The site on this target, a helix-turn-helix transcriptional regulator from Marinobacter, posed a problem of mixed chemistry. Aliphatic and aromatic side chains lay among small polar residues and charged groups, so a binder had to cover greasy surface without stranding polar atoms away from water. The starting design, an 88-residue minibinder, approached it with its second and third helices.

Target sequence: MKERIQLGHLSEASGVSKRTLGYLFLHTYGITPMAFLKRERLRKARMLLQHADPSTTTVTSIARECGFQHMGQFSLDYKRLFGESPSATLHQHPRADRMPDRQ

Starting binder sequence: SDEELRQAEAQIRELRAYMRASRPEDVHRTIAQAGVMILRIAYILIQLPDSPRARRAREEFRRVGREAQADLRRKEEEARRRREEEER

The two are predicted to dock like this:
Amino acid sequence: MKERIQLGHLSEASGVSKRTLGYLFLHTYGITPMAFLKRERLRKARMLLQHADPSTTTVTSIARECGFQHMGQFSLDYKRLFGESPSATLHQHPRADRMPDRQ
Amino acid sequence: SDEELRQAEAQIRELRAYMRASRPEDVHRTIAQAGVMILRIAYILIQLPDSPRARRAREEFRRVGREAQADLRRKEEEARRRREEEER
Repeated sequence: MKERIQLGHLSEASGVSKRTLGYLFLHTYGITPMAFLKRERLRKARMLLQHADPSTTTVTSIARECGFQHMGQFSLDYKRLFGESPSATLHQHPRADRMPDRQ
Repeated sequence: SDEELRQAEAQIRELRAYMRASRPEDVHRTIAQAGVMILRIAYILIQLPDSPRARRAREEFRRVGREAQADLRRKEEEARRRREEEER
């Protein structure tokens, strides 16, 4: 399974110091870069769940596709951010939100 | 995957263009957007398998990241000096 990505990995990959990365996000968003990244992955998971066929798709499969390893933690984080469980999102028909063209 | 690598390459070009078009009076907006772009590109590149193309993209990203960091520092310093001059 993939290692948990840390701030040092992001710093090395980007050539931007850890101090600067922290500053960019705390200055603007009041959260850490790692917390912001997790929220982005949760948003992607929600989009996939909203457009998935519940008869052929599981919550676990989508969570793993978005890089989440621990389903209990994924579900808690997801519900905290969106106010409903991932299973509830999967088993609702597509909402009124316009679906983008095929990706 | 090859799609993810192409996406990263395109986003690196977008970051460079964005930084070049940004102005000091917009520094707070620039910090927010550059931070997001840098984080997303890094996340993609860290996870890609090693290849000659991926190594080239990683090297380019580091160069662009260092340039963006230096540019943000210059813009912040300029914005700070303007505020101090206005307050005197």

All structures and outcomes here were computed, not measured. Every substitution was made in the binder, and each mutant was built on and compared with the reference, the best design up to that point.

## Mutant 1: position 27

Val27 to Ile was predicted to stabilize the complex. Neither side chain, on helix 2, kept a steady contact with the target, so the contacts did not explain the gain. Ile27 was carried forward.

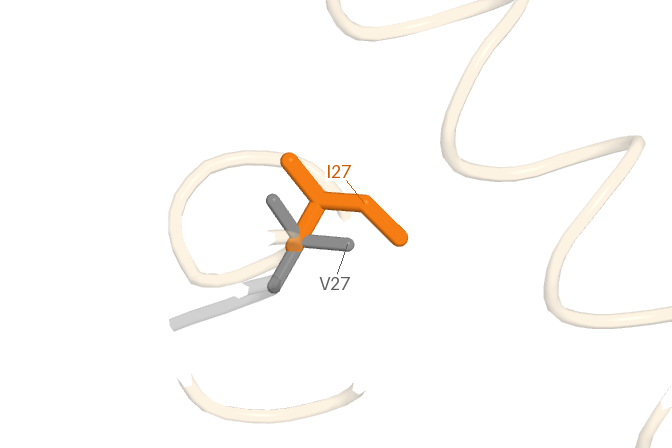
Val27 to Ile, with no target residue near enough to draw; close-ups show old side chains in gray, new ones in orange and target residues in blue. Each close-up shows one of several predicted models, with close polar atoms joined by dashes; the discussion ignores those that don't recur across predictions.

## Mutant 2: position 69

Gln69 to Arg sent computed binding sharply down. On helix 3, the glutamine had rested against the target's Val16 and Thr20 and hydrogen-bonded to Ser17 and Thr20. With arginine, the binder could not be placed reliably, perhaps because a longer, charged side chain had no room beside that loop.

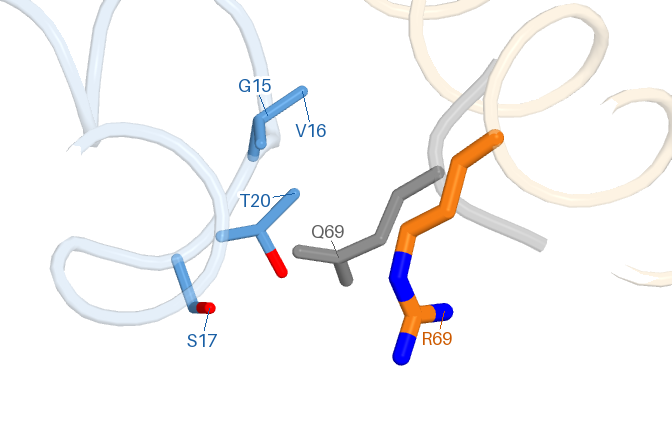
Gln69 to Arg beside target Gly15, Val16, Ser17 and Thr20.

## Mutant 3: positions 31 and 42

Ile31 to Arg with Ala42 to Tyr was inferior by the score. Arg31 touched the target's Tyr23 and Leu24, as isoleucine had. Ala42 had only grazed target Leu10 and Ala13, whereas tyrosine lay against both and reached Ile5, His9 and Leu37.

New polar contacts formed with target Lys44, but the binder's Ile38, Tyr43 and Ile46 each lost a packing partner. The ring may have displaced its neighbours, although either substitution could have caused the decline.

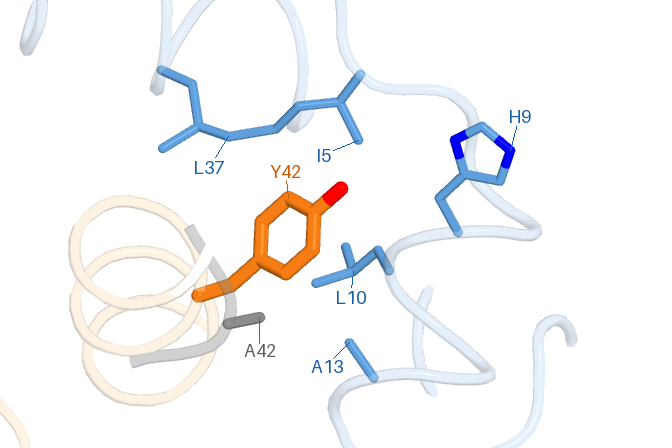
Ala42 to Tyr among target Ile5, His9, Leu10, Ala13 and Leu37.

## Mutant 4: positions 35 and 38

Gly35 to Met with Ile38 to Met was predicted to destabilize the complex severely. Gly35 had skimmed the target's Leu24 and Phe25, and Ile38 had leaned on Val16. No dependable binding arrangement emerged. Glycine can let a helix approach very closely, so crowding was plausible, but the two effects were not separated.

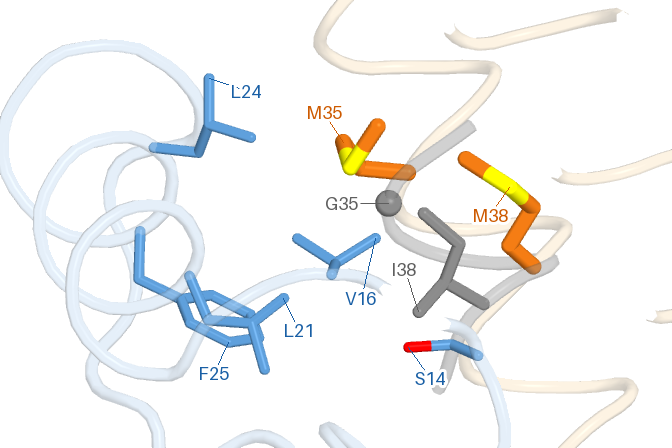
Gly35 to Met and Ile38 to Met near target Val16, Leu21, Leu24 and Phe25.

## Mutant 5: position 31

With Ile31 to Gln, the modelled interface improved greatly. Glutamine kept the contact with target Leu24 and gave up Tyr23, while the binder's Leu72 began to touch Leu24. An unbranched, neutral polar side chain may have let the helices settle more comfortably around that leucine. This mutant became the reference.

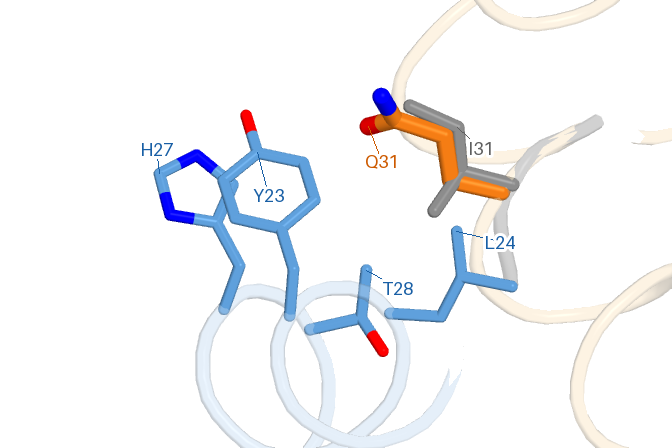
Ile31 to Gln near target Tyr23, Leu24, His27 and Thr28.

## Mutant 6: position 38

Ile38 to Ala was predicted to diminish binding drastically. Isoleucine had covered the target's Val16, and with only a methyl group there the binder's placement became uncertain. This single substitution suggested that a modest-looking hydrophobic contact mattered a great deal, though isoleucine might also have supported the binder's own fold.

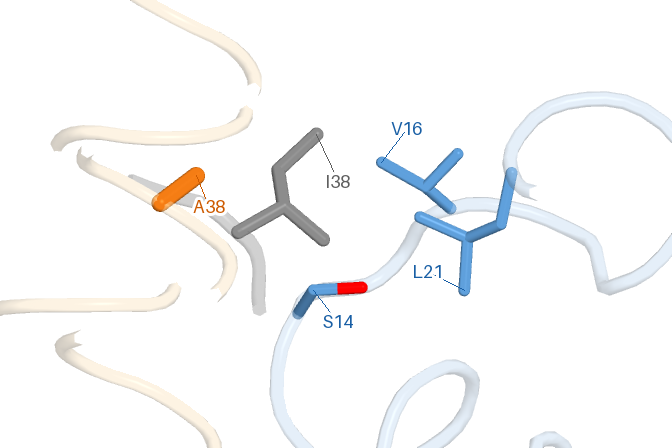
Ile38 to Ala near target Ser14, Val16 and Leu21.

## Mutant 7: positions 72 and 76

Computed binding went down for Leu72 to Phe with Glu76 to Gln. Phenylalanine preserved the contact with target Leu24. Glu76 had lain against target Tyr23 and hydrogen-bonded to it, but glutamine scarcely reached it. An amide is a weaker acceptor than a carboxylate, which could explain the loss, although Phe72 may have contributed.

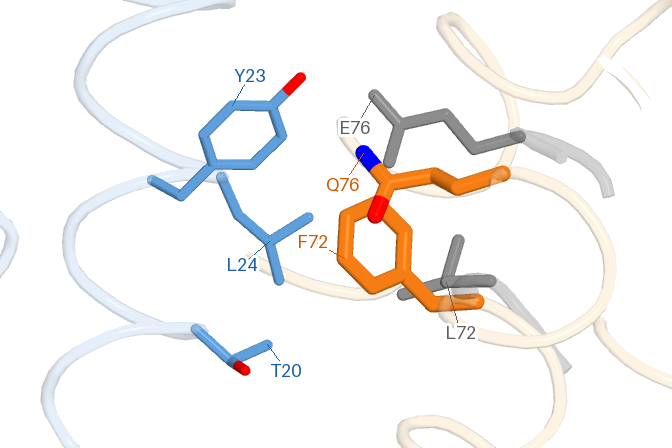
Leu72 to Phe and Glu76 to Gln near target Thr20, Tyr23 and Leu24.

## Mutant 8: positions 39 and 42

Leu39 to Phe with Ala42 to Arg made the modelled interface deteriorate badly. Leu39 had nestled among the target's Leu10, Phe25, Pro33, Phe36 and Leu37, with Ala42 also against Leu10. The mutant had no convincing docked position. A rigid ring might have overfilled the pocket, or arginine might have brought charge onto nonpolar surface.

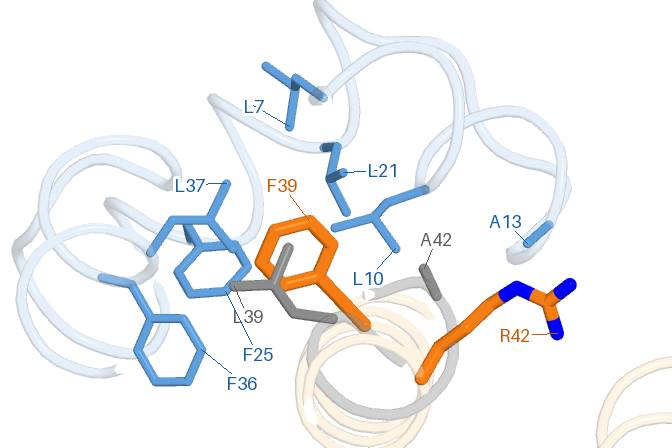
Leu39 to Phe and Ala42 to Arg near target Leu10, Ala13, Phe25, Phe36 and Leu37.

## Mutant 9: position 47

Gln47 to Leu left computed binding essentially unchanged. At the far end of helix 2, leucine still touched the target's Lys2, losing the hydrogen bond to it but adding a contact with Ile5. The exchange appeared roughly even, and the reference kept glutamine.

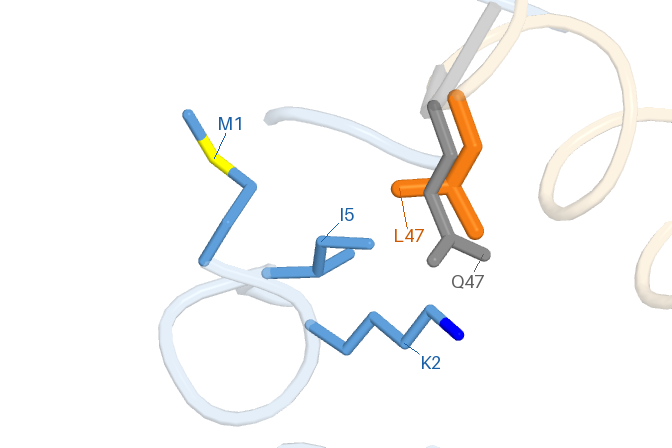
Gln47 to Leu near target Met1, Lys2 and Ile5.

## Mutant 10: positions 39 and 69

Leu39 to Arg with Gln69 to Phe was far inferior by the score. Leu39 had filled the target's hydrophobic pocket, Gln69 had bonded to its Ser17 and Thr20, and no trustworthy complex was modelled without them. Burying a charge is costly, making Arg39 a likely culprit, but a bulky ring at 69 could also have interfered.

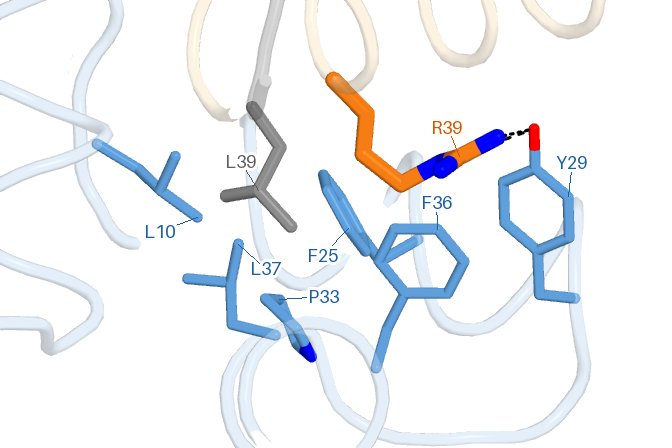
Leu39 to Arg among target Leu10, Phe25, Tyr29, Pro33, Phe36 and Leu37.

## Mutant 11: position 40

Arg40 to Glu was predicted to diminish binding. The binder's arginine had formed a salt bridge with the target's Glu40, whereas the new glutamate found no lasting partner. Reversing the charge probably turned attraction into repulsion.

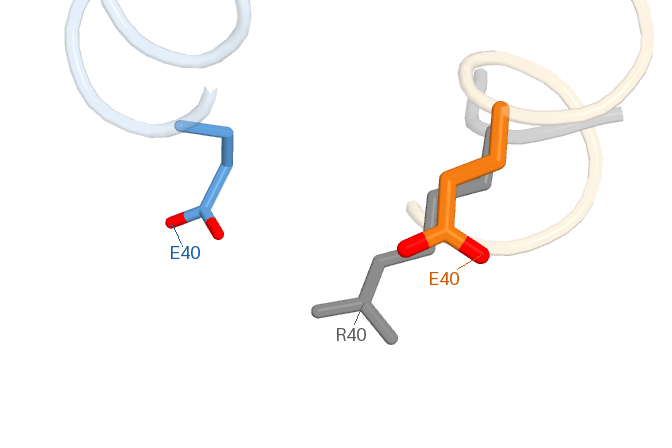
Binder Arg40 to Glu opposite target Glu40.

## Mutant 12: position 42

For Ala42 to Lys, computed binding fell steeply. Alanine had sat against the target's Leu10, and lysine left the binding geometry unresolved. Together with the tyrosine and arginine mutants, this suggested too little space for a large side chain, with charge possibly adding to the penalty.

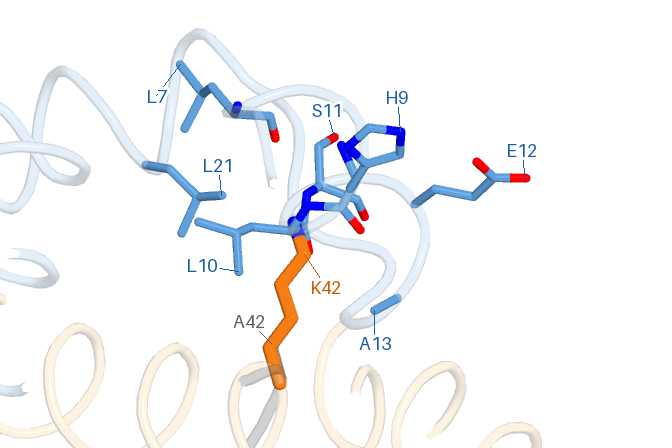
Ala42 to Lys, laid onto the earlier design's pose, near target His9, Leu10, Ala13 and Leu21.

## Mutant 13: positions 31 and 76

Gln31 to Arg with Glu76 to Asn was predicted to destabilize the complex strongly. Arg31 touched target Tyr23 as well as Leu24, much as isoleucine once had. The shorter Asn76 lost both the packing and the hydrogen bond to Tyr23. Either change could have hurt, and the added contact evidently did not compensate.

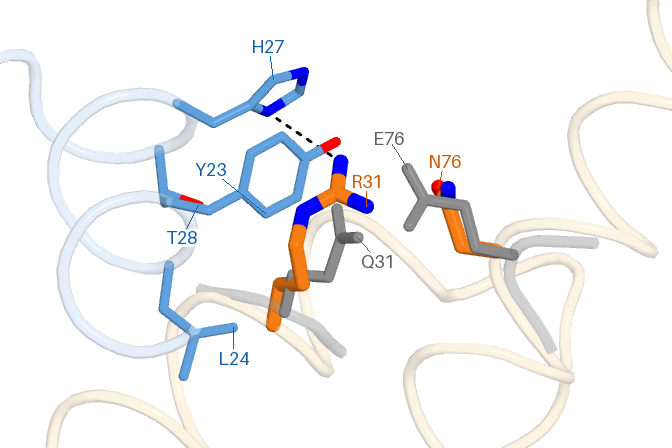
Gln31 to Arg and Glu76 to Asn near target Tyr23, Leu24, His27 and Thr28.

## Mutant 14: positions 31 and 33

The modelled interface deteriorated markedly with Gln31 to Tyr and Gln33 to Met. Tyr31 added target Tyr23 to its contact with Leu24, while Met33 lost a faint contact with target Tyr29. The binder's Ala42 also came away from Leu10, and its Leu72 from Leu24. Bulk at 31 may have shifted the binder, though this pair did not isolate that effect.

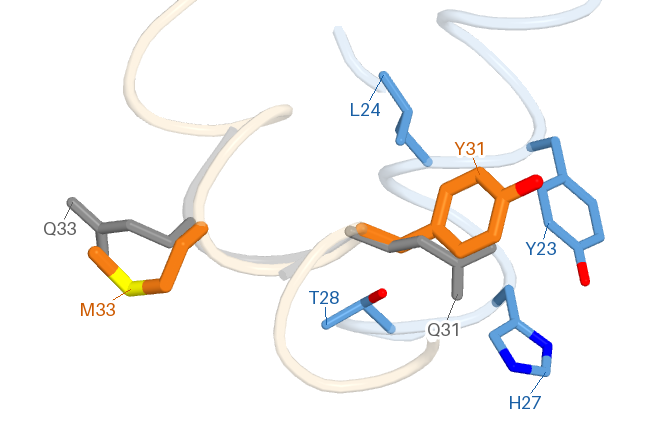
Gln31 to Tyr and Gln33 to Met near target Tyr23, Leu24, His27 and Thr28.

## Mutant 15: position 62

Arg62 to Lys was about level with the reference by the score. On helix 3, arginine had brushed the target from Glu12 to Gly15, and lysine settled against Ala13. Both are long, flexible and positive, which probably made them interchangeable here. Arginine stayed.

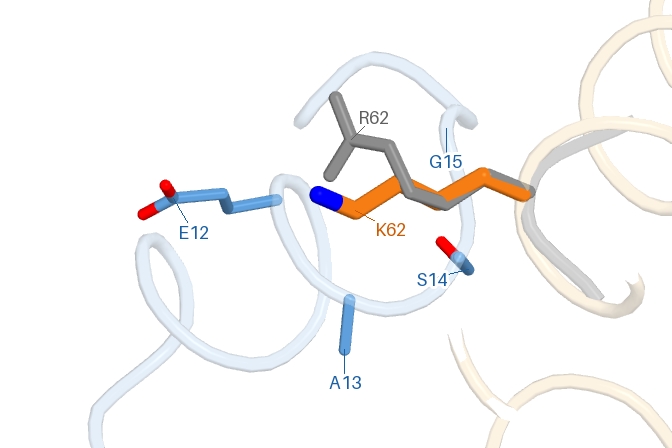
Arg62 to Lys near target Glu12, Ala13, Ser14 and Gly15.

## Mutant 16: position 32

Ala32 to Val was predicted to cause a large loss of binding. Both residues touched the target's Thr28 and Tyr29, but the binder's backbone hydrogen bond to Tyr29 disappeared. Valine's extra bulk probably prevented the close approach that this bond required.

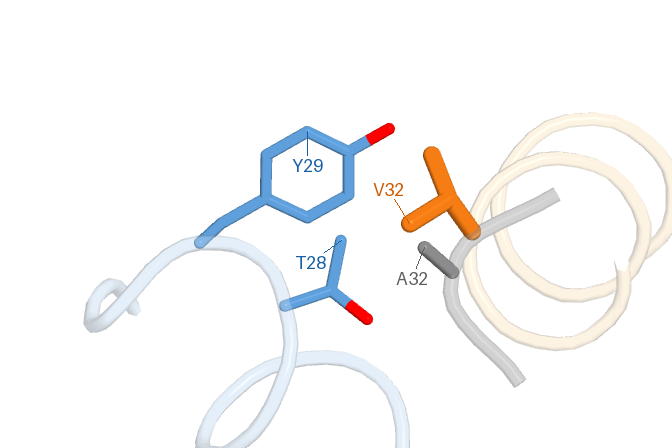
Ala32 to Val against target Thr28 and Tyr29.

## Mutant 17: positions 33 and 66

Gln33 to Leu with Arg66 to Ala made little difference to computed binding. Leu33 lost the marginal contact with target Tyr29, and Ala66 only skimmed Ser14 and Gly15, where arginine had rested on Gly15. Both positions seemed peripheral, and neither substitution was kept.

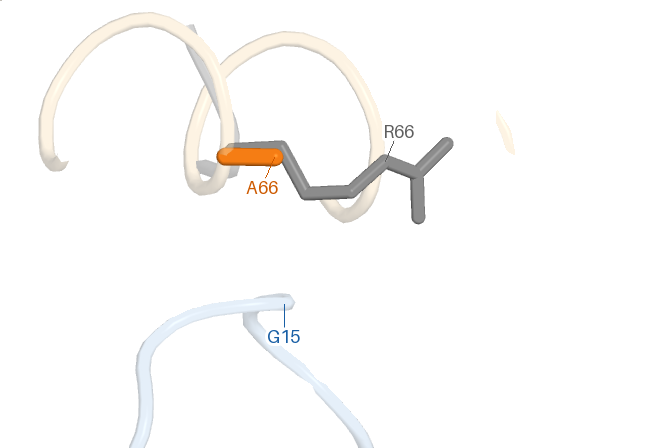
Arg66 to Ala beside target Gly15.

## Mutant 18: position 32

With Ala32 to Pro, computed binding declined, though less than with valine. Proline also kept contact with target Thr28 and Tyr29 while losing the backbone hydrogen bond. Its ring adds bulk and constrains the backbone, so it too may have spoiled the close fit.

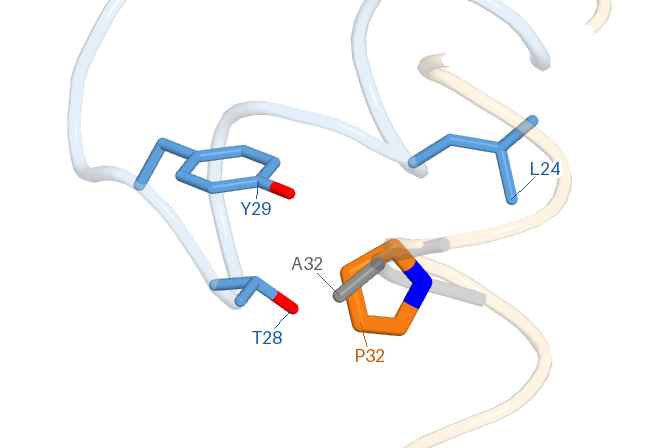
Ala32 to Pro near target Leu24, Thr28 and Tyr29.

## Mutant 19: positions 43 and 69

Tyr43 to Val with Gln69 to Ala was predicted to boost binding. Val43 retained the target's Ile5 and Leu37 but released Arg41. Ala69 kept only Val16, giving up Thr20 and all of glutamine's hydrogen bonds, and the binder's Leu39 lost touch with target Pro33.

Smaller side chains may have let the helices seat better, though neither substitution could be credited alone. The hydrogen bonds at 69 were dispensable in this combination, which became the reference.

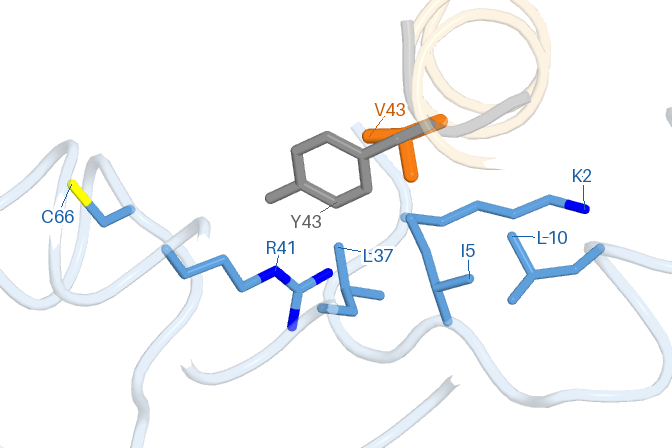
Tyr43 to Val near target Ile5, Leu10, Leu37 and Arg41.

## What the predictions favored

The best design overall carried Val27 to Ile, Ile31 to Gln, Tyr43 to Val and Gln69 to Ala. It was far superior to the start by the score, with a confidently modelled interface in which Gln31 also hydrogen-bonded to target His27.

Final binder sequence: SDEELRQAEAQIRELRAYMRASRPEDIHRTQAQAGVMILRIAVILIQLPDSPRARRAREEFRRVGREAAADLRRKEEEARRRREEEER

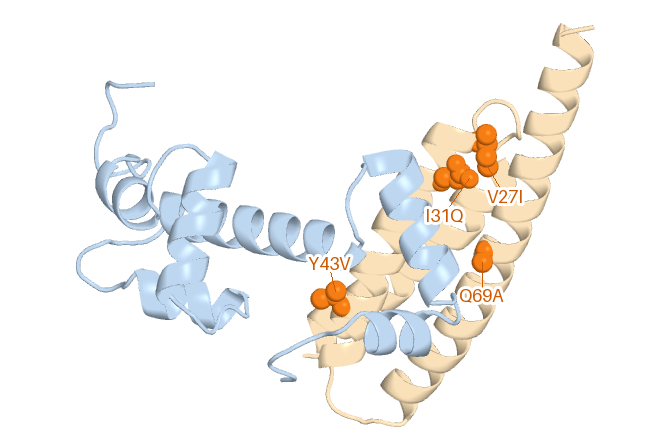
The final complex, with the target pale blue, the binder pale orange and side chains that differ from the start as orange spheres.

The predictions favored an aliphatic face on binder helix 2: Leu39 in the pocket around target Leu10, Phe25, Phe36 and Leu37, and Ile38 over Val16. Binder Val36, Ile46 and Phe61 supplied further packing but were never varied. Small residues suited the close approaches, with alanine at 32 and 42, probably glycine at 35, and Val43 paired with Ala69.

Around that core, the models preferred neutral Gln31 beside target Leu24, a positive residue at 40 facing target Glu40, and probably a carboxylate at 76 for target Tyr23. Binder positions 33, 47, 62 and 66 tolerated the changes in the neutral mutants. The features to avoid were added bulk at tight positions, charge against the hydrophobic patch, too small a side chain at 38, and an acid facing the target's Glu40.